Designing a minibinder against a PadR family transcriptional regulator

Target sequence: MQDKIILGLLLDGDKSSYDLQKTMEKSTGYFYNASQGSIQPALKKLMNNRQVTCSEEYQGERVKKVYQMTEEGKKEFFNWASQSIALEKPRDPALVKMYFFNYVEPDRKIELIEQYLHEIKAVIAAMTMMKQMSLEQIAKIQESLDTGKIESRMATLQFGLDYYTFLNEWYEKYLKQLKNDTGKDPAHD

Starting binder: MSEEEEEEEDEEEFEERDKLWKEAMSLFRKAARTASQGNTPENKKAVEEYQEAAGKILKKLFD

Computed backbone of the complex, before any changes:
């Protein structure tokens, strides 16, 4: 998957590995684990397949490697982009643990869910700030705006905020249910 | 620059950015935990301080 992301980012222009890593963190990192390690293996694969080339740029005495998409890379990206969207199997470690919650003490269940809600709220706060910073950067663009590109990138970010917002709401309700069960709350009966 | 030196430099840069991400997330978690302990003036101030510090780290990652 990293290889497709790299090809897509190179459509905007030639980029260093630093620029690629930085851009992936801003826009795709929280949905696709683009940081499952260095992007160097993916870059090497793309170069071996002649989908990307690498050149050297000099900034005084400094040398940095800049990557370019080839015509083969462009054709591969557009072919992939036009393919059907595959429905991936969900993989949620929290749901697996909850499937076995009958083996966990009632007070410990509450503690675990409260801690998980803190994690969810932290992600929402971070993504909210990232959205705000992205909107500020868009507002500063002096070039002609590519509204389609902006809409696509902001839609995936907004999807992430909506996803974690739903998780927060769902786990808040679940936590309330756990507290009622453990307290034998008469108000619920 | 040799292939080995390039790979080592990229790994160090990745690790530095990953450390900053973890630090920012730790501060957001502290803010969330503090907010859950009550809406006192002291807690509100601490939440704002944690979020401001986290935001500064995020700005470094964006720049």
């Amino acid at each position: 998957m990293q290889d497709k992301i790299i090809l897509g980012l190179l459509l905007d222009g030639d980029k260093s590995s630093y620029d690629l890593q930085k851009t992936m963190e801003k826009s795709t990192g929280y949905f696709y684990n683009a940081s499952q390690g260095s992007i160097q293996p993916a870059l090497k694969k793309l170069m071996n397949n002649r989908q990307v080339t690498c050149s050297e740029e000099y900034q005084g005495e400094r040398v940095k490697k800049v990557y370019q998409m080839t015509e083969e890379g462009k054709k591969e990206f557009f072919n992939w982009a036009s393919q059907s969207i595959a429905l991936e199997k969900p993989r949620d470690p929290a749901l697996v643990k909850m499937y076995f919650f009958n083996y966990v003490e009632p007070d410990r269940k509450i503690e675990l869910i409260e801690q998980y809600l803190h994690e969810i709220k932290a992600v929402i706060a971070a993504m909210t700030m990232m959205k705000q910073m992205s909107l500020e950067q868009i507002a500063k663009i002096q070039e002609s705006l590519d509204t389609g590109k902006i809409e696509s990138r902001m839609a995936t970010l907004q999807f992430g905020l909506d996803y974690y917002t739903f998780l927060n709401e769902w786990y808040e309700k679940y936590l309330k249910q756990l507290k009622n069960d453990t307290g034998k709350d008469p108000a619920h009966d | 620059m040799s292939e080995e030196e390039e790979e080592e430099e990229d790994e160090e840069e990745f690790e530095e950015r990953d450390k900053l991400w973890k630090e920012a997330m730790s501060l957001f978690r502290k803010a969330a935990r503090t907010a859950s302990q009550g809406n006192t003036p002291e807690n509100k101030k601490a939440v704002e301080e944690y979020q401001e510090a986290a935001g500064k780290i995020l700005k470094k990652l964006f720049d």

All structures and binding effects described here are predicted by computation rather than measured in a laboratory.

Round 1. Scoring the D10R, L58Q variant gives a predicted verdict of strongly detrimental. Binder L58, in helix 2, rests against target A126 and M129, whereas D10, in helix 1, only grazes the target. The variant has no reliable pose to inspect, but a polar glutamine plausibly suits that greasy patch poorly. The starting binder remains the working design.

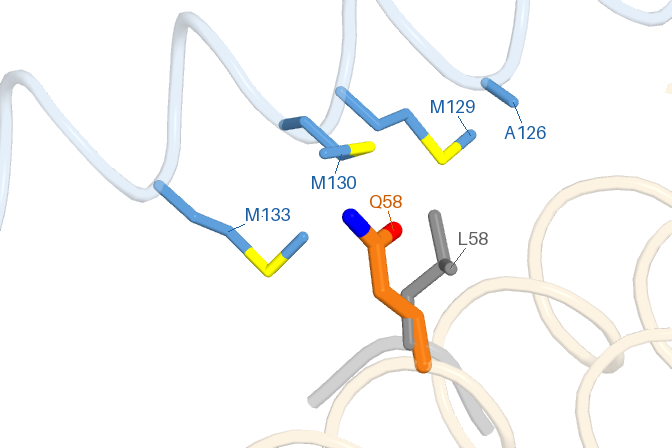
L58Q laid onto the earlier pose near target A126, M129, M130 and M133, with the old side chain gray, the new one orange and target residues blue. Throughout, dashed lines are the polar contacts of just the one model drawn; only those that persist from model to model count as bonds in the text.

Round 2. Basically, R17K, M25L, K59R and D63E push predicted binding downward. In helix 1, K17 gives up arginine's hydrogen bond to target Y18 and salt bridge to target E25, and L25 no longer reaches target A126. These losses may outweigh the new salt bridge from R59 to target E136. The changes are dropped.

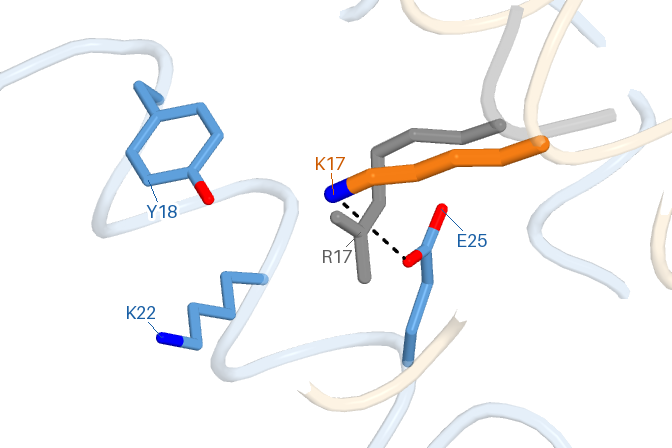
R17K beside target Y18, K22 and E25.

Round 3. Binding is assessed for R17Y, F28Y and A32S; the variant is predicted to bind about as strongly as the working design. Binder Y17 trades polar bonds for packing. Further along helix 1, Y28 keeps target A122, A125 and A126 but loses M129, while S32 adds a hydrogen bond to target H118. Gains and losses seem to cancel, and nothing is kept.

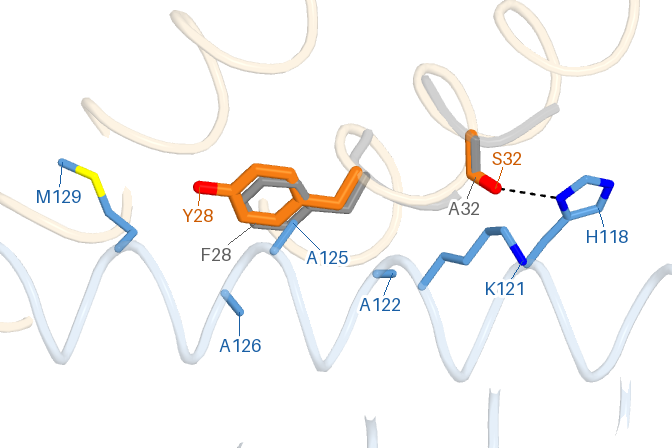
F28Y and A32S with target H118, A122, A125, A126 and M129.

Round 4. The predicted verdict on E7D with D18R is beneficial. In the binder's opening loop, the shorter acid at position 7 moves its salt bridge from target K44 to K65. R18 only brushes the target, but binder F14 exchanges target G37 for S17 and I39, so the gain may come from a better seating of this end. Both changes enter the working design.

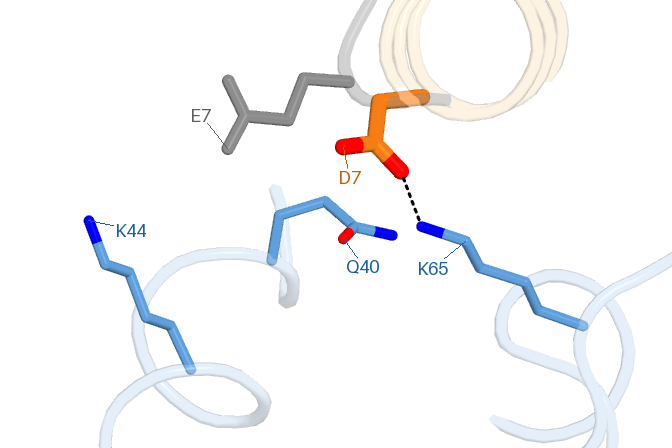
E7D among target Q40, K44 and K65.

Round 5. In essence, R18Q, S36K and L58Y lower predicted binding. Binder K36 trades a hydrogen bond to target H118 for a salt bridge to E114, and the bulkier Y58 spreads onto target M130 and M133. Binder A32 meanwhile loses target K121, hinting that larger side chains disturb the fit. The variant is set aside.

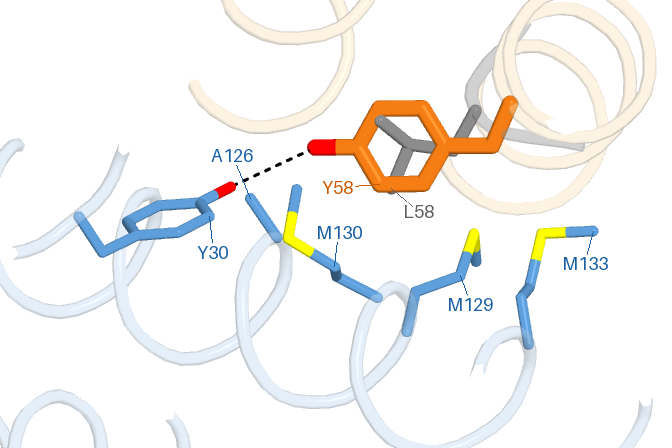
L58Y near target A126, M129, M130 and M133.

Round 6. Assessed against the target, the E9K, R29F variant is expected to bind about as well as the working design. Helix 1 loses its salt bridges to target R62 and E119, but F29 lies against target H118 and E119. Aromatic packing may compensate for the lost charge pairs. Neither change is kept.

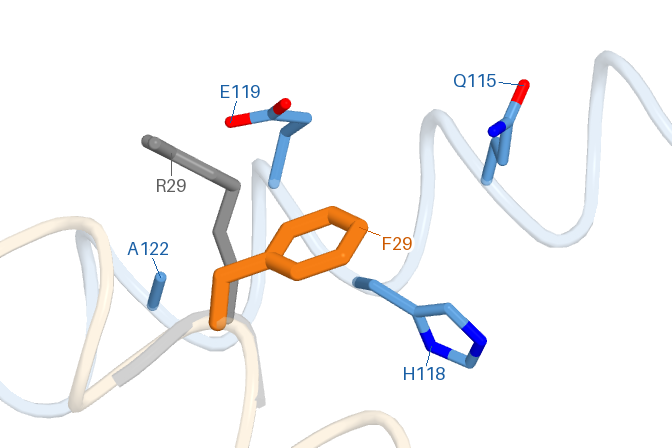
R29F beside target H118, E119 and A122.

Round 7. Scoring M25F with A32M returns a detrimental prediction. Binder M25 touches target Y32, A122, V123 and A126, of which the rigid F25 keeps only V123 and A126. M32 reaches target A122, but binder R33 loses target H118. The added bulk probably fits this helical face less well, and both changes are discarded.

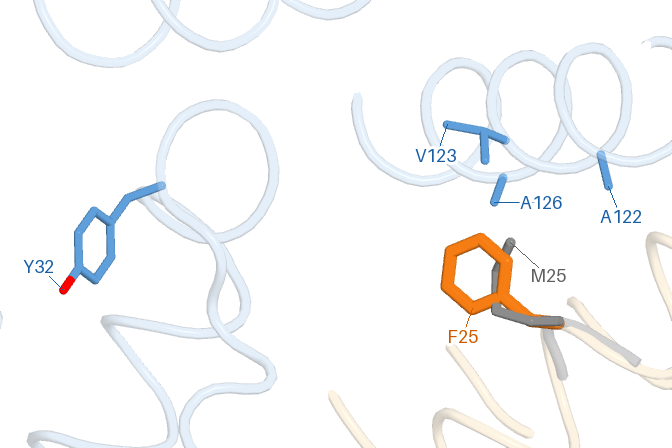
M25F with target Y32, A122, V123 and A126.

Round 8. Basically, D7Y and E11Q move predicted binding nowhere. Binder Y7 replaces the salt bridge to target K65 with packing against Q40, and Q11 loses a hydrogen bond to target S38. Neither polar link appears essential. The working design stands.

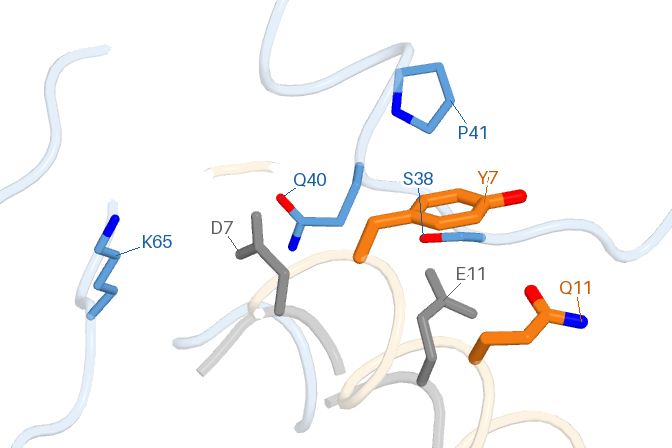
D7Y and E11Q near target S38, Q40 and K65.

Round 9. When R18S and F62R are assessed, the variant is predicted to bind less strongly than the working design. Binder F62, at the end of helix 2, nestles among target K26, M130, M133, S134 and Q137; arginine retains packing only with M133. Losing the ring is a likely cost, although S18 also gives up a faint contact. Both are dropped.

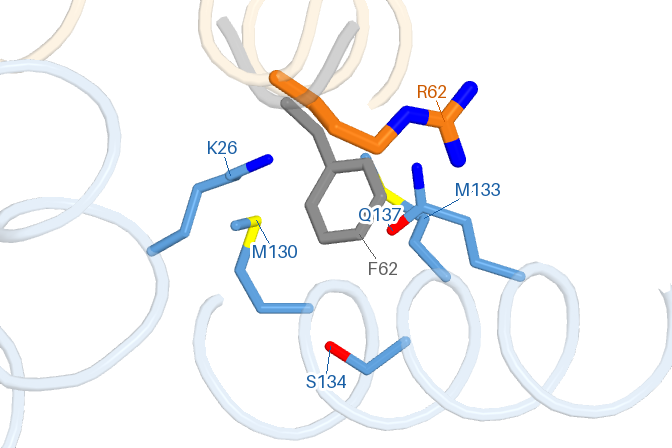
F62R among target K26, M130, M133, S134 and Q137.

Round 10. For D7R, D10N, R29N and A32T, the computed verdict is strongly detrimental. Binder R7 and N29 lose the salt bridges to target K65 and E119, and binder S36 loses its hydrogen bond to target H118. Similar losses are tolerated in rounds 6 and 8, so the difference may be that no aromatic ring supplies packing instead. The variant is discarded.

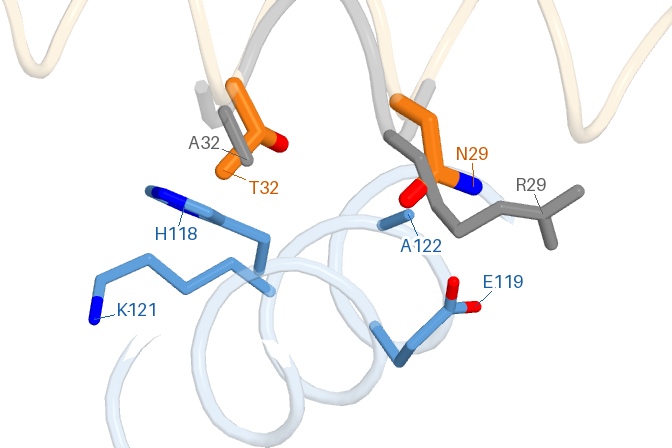
R29N and A32T with target H118, E119, K121 and A122.

Round 11. Put simply, E11K, E13F, L61F and D63S push predicted binding down. Binder F13 extends from target Y18 to Q21 and K22, and F61 meets target E25. However, K11 loses the hydrogen bond to target S38, and binder D7 parts from target K65. Removing three acids may also weaken attraction to nearby target lysines. None carries forward.

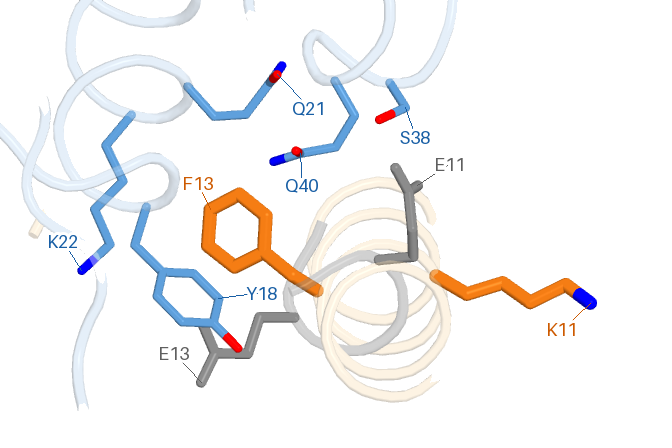
E13F and E11K near target Y18, Q21, K22 and S38.

Round 12. Binding is assessed for E5D, F14L and F28L; the variant is predicted to bind more strongly than the working design. Binder L14 shifts from target S17 and I39 to Y18, keeping Q21. L28 still covers target A122, A125 and A126 but loses M129, and D5 skims target K65. Several polar bonds disappear, so the contacts do not readily explain the gain. All three changes are adopted.

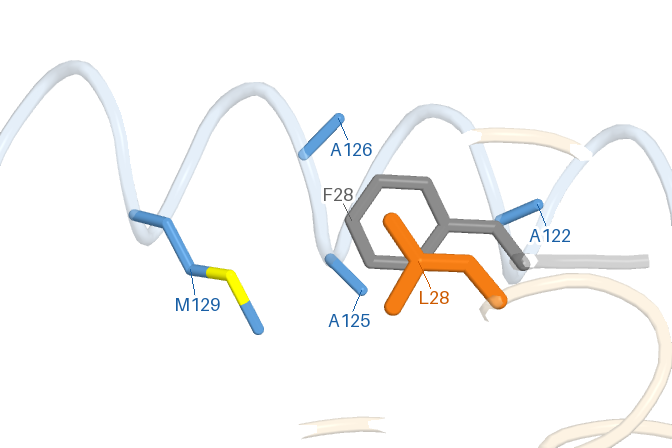
F28L facing target A122, A125, A126 and M129.

Round 13. Scoring E6F, W21K, K59R and D63N yields a beneficial prediction. Binder position 6 leaves target Q40 to lay its new ring against S17, Y18 and Q21. K21 meets target Y30, where tryptophan had only a glancing contact with M130. R59 adds a salt bridge to target E136, and the backbone of N63 hydrogen bonds to target K22. Any of these could help, and all join the working design.

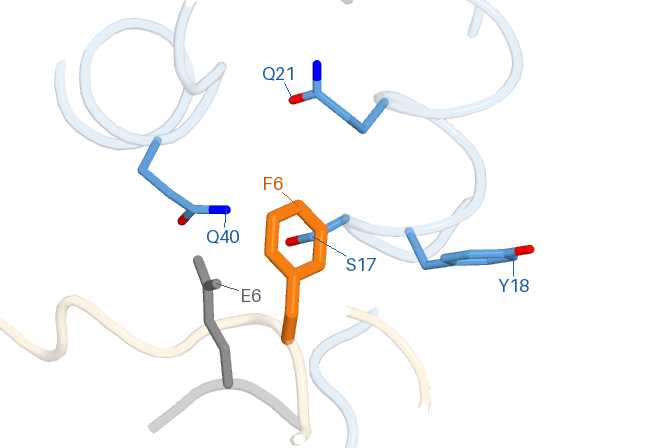
E6F with target S17, Y18, Q21 and Q40.

Round 14. Basically, R18L and L28H push predicted binding far downward. Binder R18 by now forms a salt bridge with target E25, which leucine cannot make. H28 touches the same target alanines as L28, but their methyl groups offer its polar ring no hydrogen bonding partner. Either change could be responsible, and both are dropped.

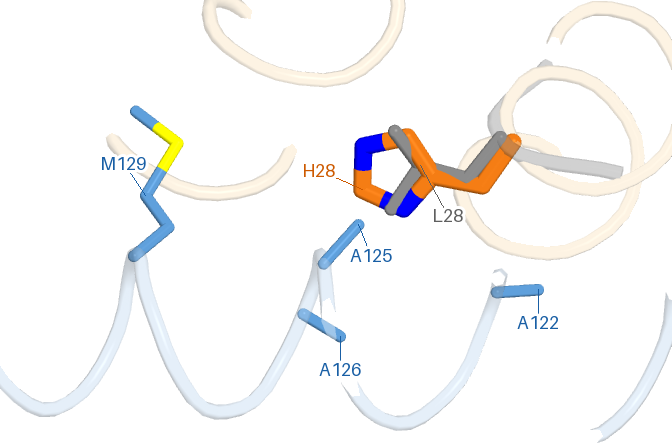
L28H facing target A122, A125 and A126.

Round 15. With F6W, D7N, E9I and L28V, the variant is predicted to bind far less strongly than the working design. The pose shifts, and binder W6 leaves the site around target Y18. N7 and I9 lose salt bridges to target R62, while the shorter V28 misses target A126. Both the loop and helix 1 seem less well anchored, and nothing is kept.

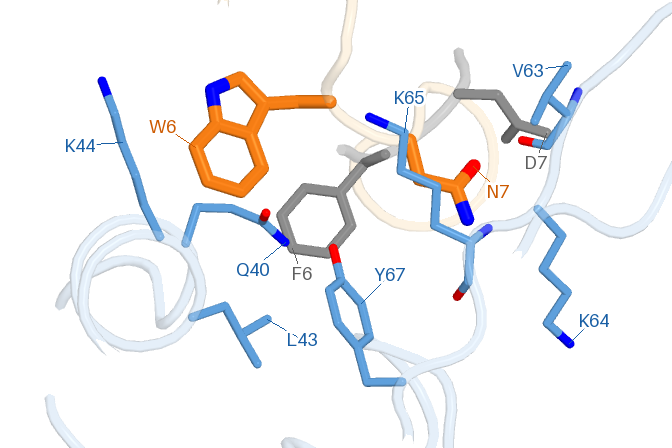
F6W and D7N near target Q40, V63, K65 and Y67, with the old binder laid onto the new pose.

Round 16. The predicted verdict on E13S with L58A is detrimental. Binder S13 loses glutamate's hydrogen bond to target Y18. A58 loses target A126 and scarcely reaches M129, probably leaving that patch underfilled, and the pose shifts. The working design is unchanged.

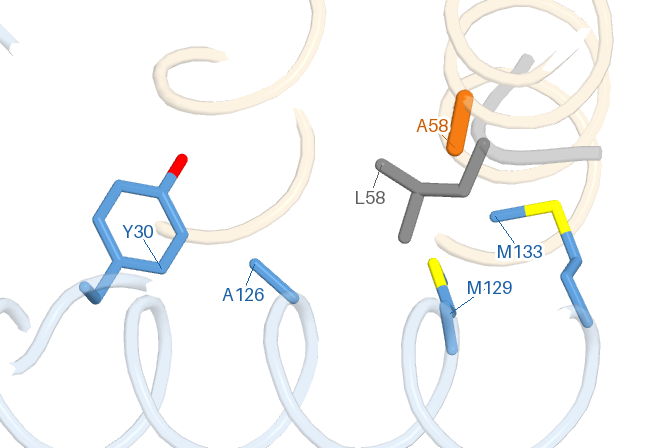
L58A near target A126, M129 and M133.

Round 17. In short, D5K, D10I and M25K send predicted binding downward. Binder D5 holds a salt bridge to target K65 and a hydrogen bond to Y67, and lysine keeps neither. I10 preserves contact with target Y18, but K25 largely withdraws from target A122, V123 and A126, a nonpolar surface that likely disfavors charge. These changes are dropped.

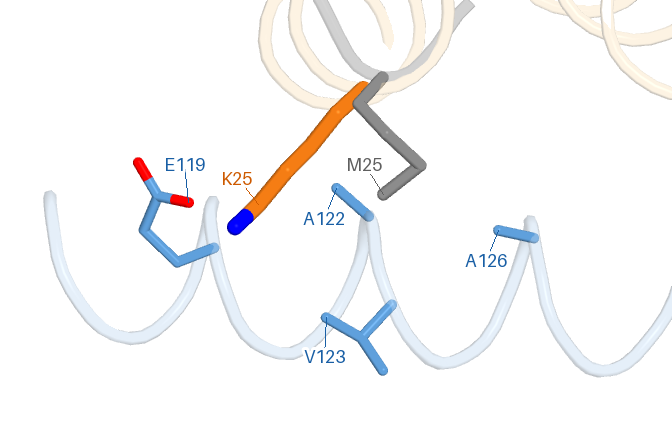
M25K beside target A122, V123 and A126.

The best design is the one from round 13, carrying E5D, E6F, E7D, F14L, D18R, W21K, F28L, K59R and D63N. It has a confidently modelled interface and is predicted to bind far better than the start.

Final binder: MSEEDFDEEDEEELEERRKLKKEAMSLLRKAARTASQGNTPENKKAVEEYQEAAGKILRKLFN

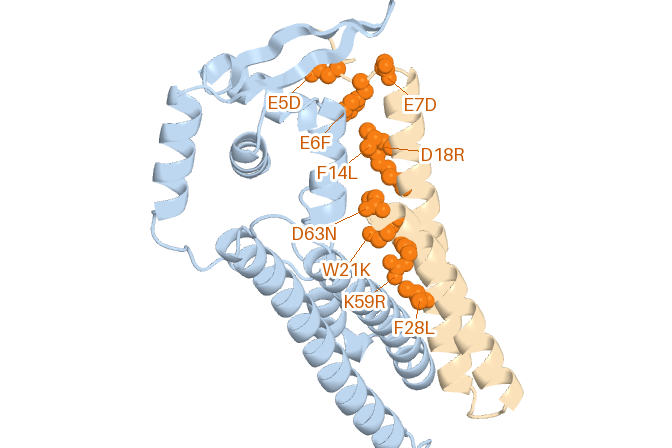
The final complex, with the target pale blue, the binder pale orange and side chains that differ from the start as orange spheres.

What does this target want? Every round combines changes, so preferences at single positions are inferences. The predictions favor nonpolar side chains of matched size against the target helix running from A122 to M133: methionine at binder position 25, leucine at 28 and 58, and phenylalanine at 62. Position 32 does best staying small, beside target H118 and K121. A second patch, around target Y18 and Q21, suits binder F6 and L14.

Around these patches, the predictions favor complementary charges: acids at binder positions 5, 7 and 9 for target K65 and R62, and arginines at 18, 29 and 59 for target E25, E119 and E136. Some of these pairs appear replaceable when an aromatic ring adds packing. The predictions disfavor lysine at binder position 25, histidine or valine at 28, arginine at 62, extra bulk at 25 and 32, and making 58 polar, much larger or much smaller.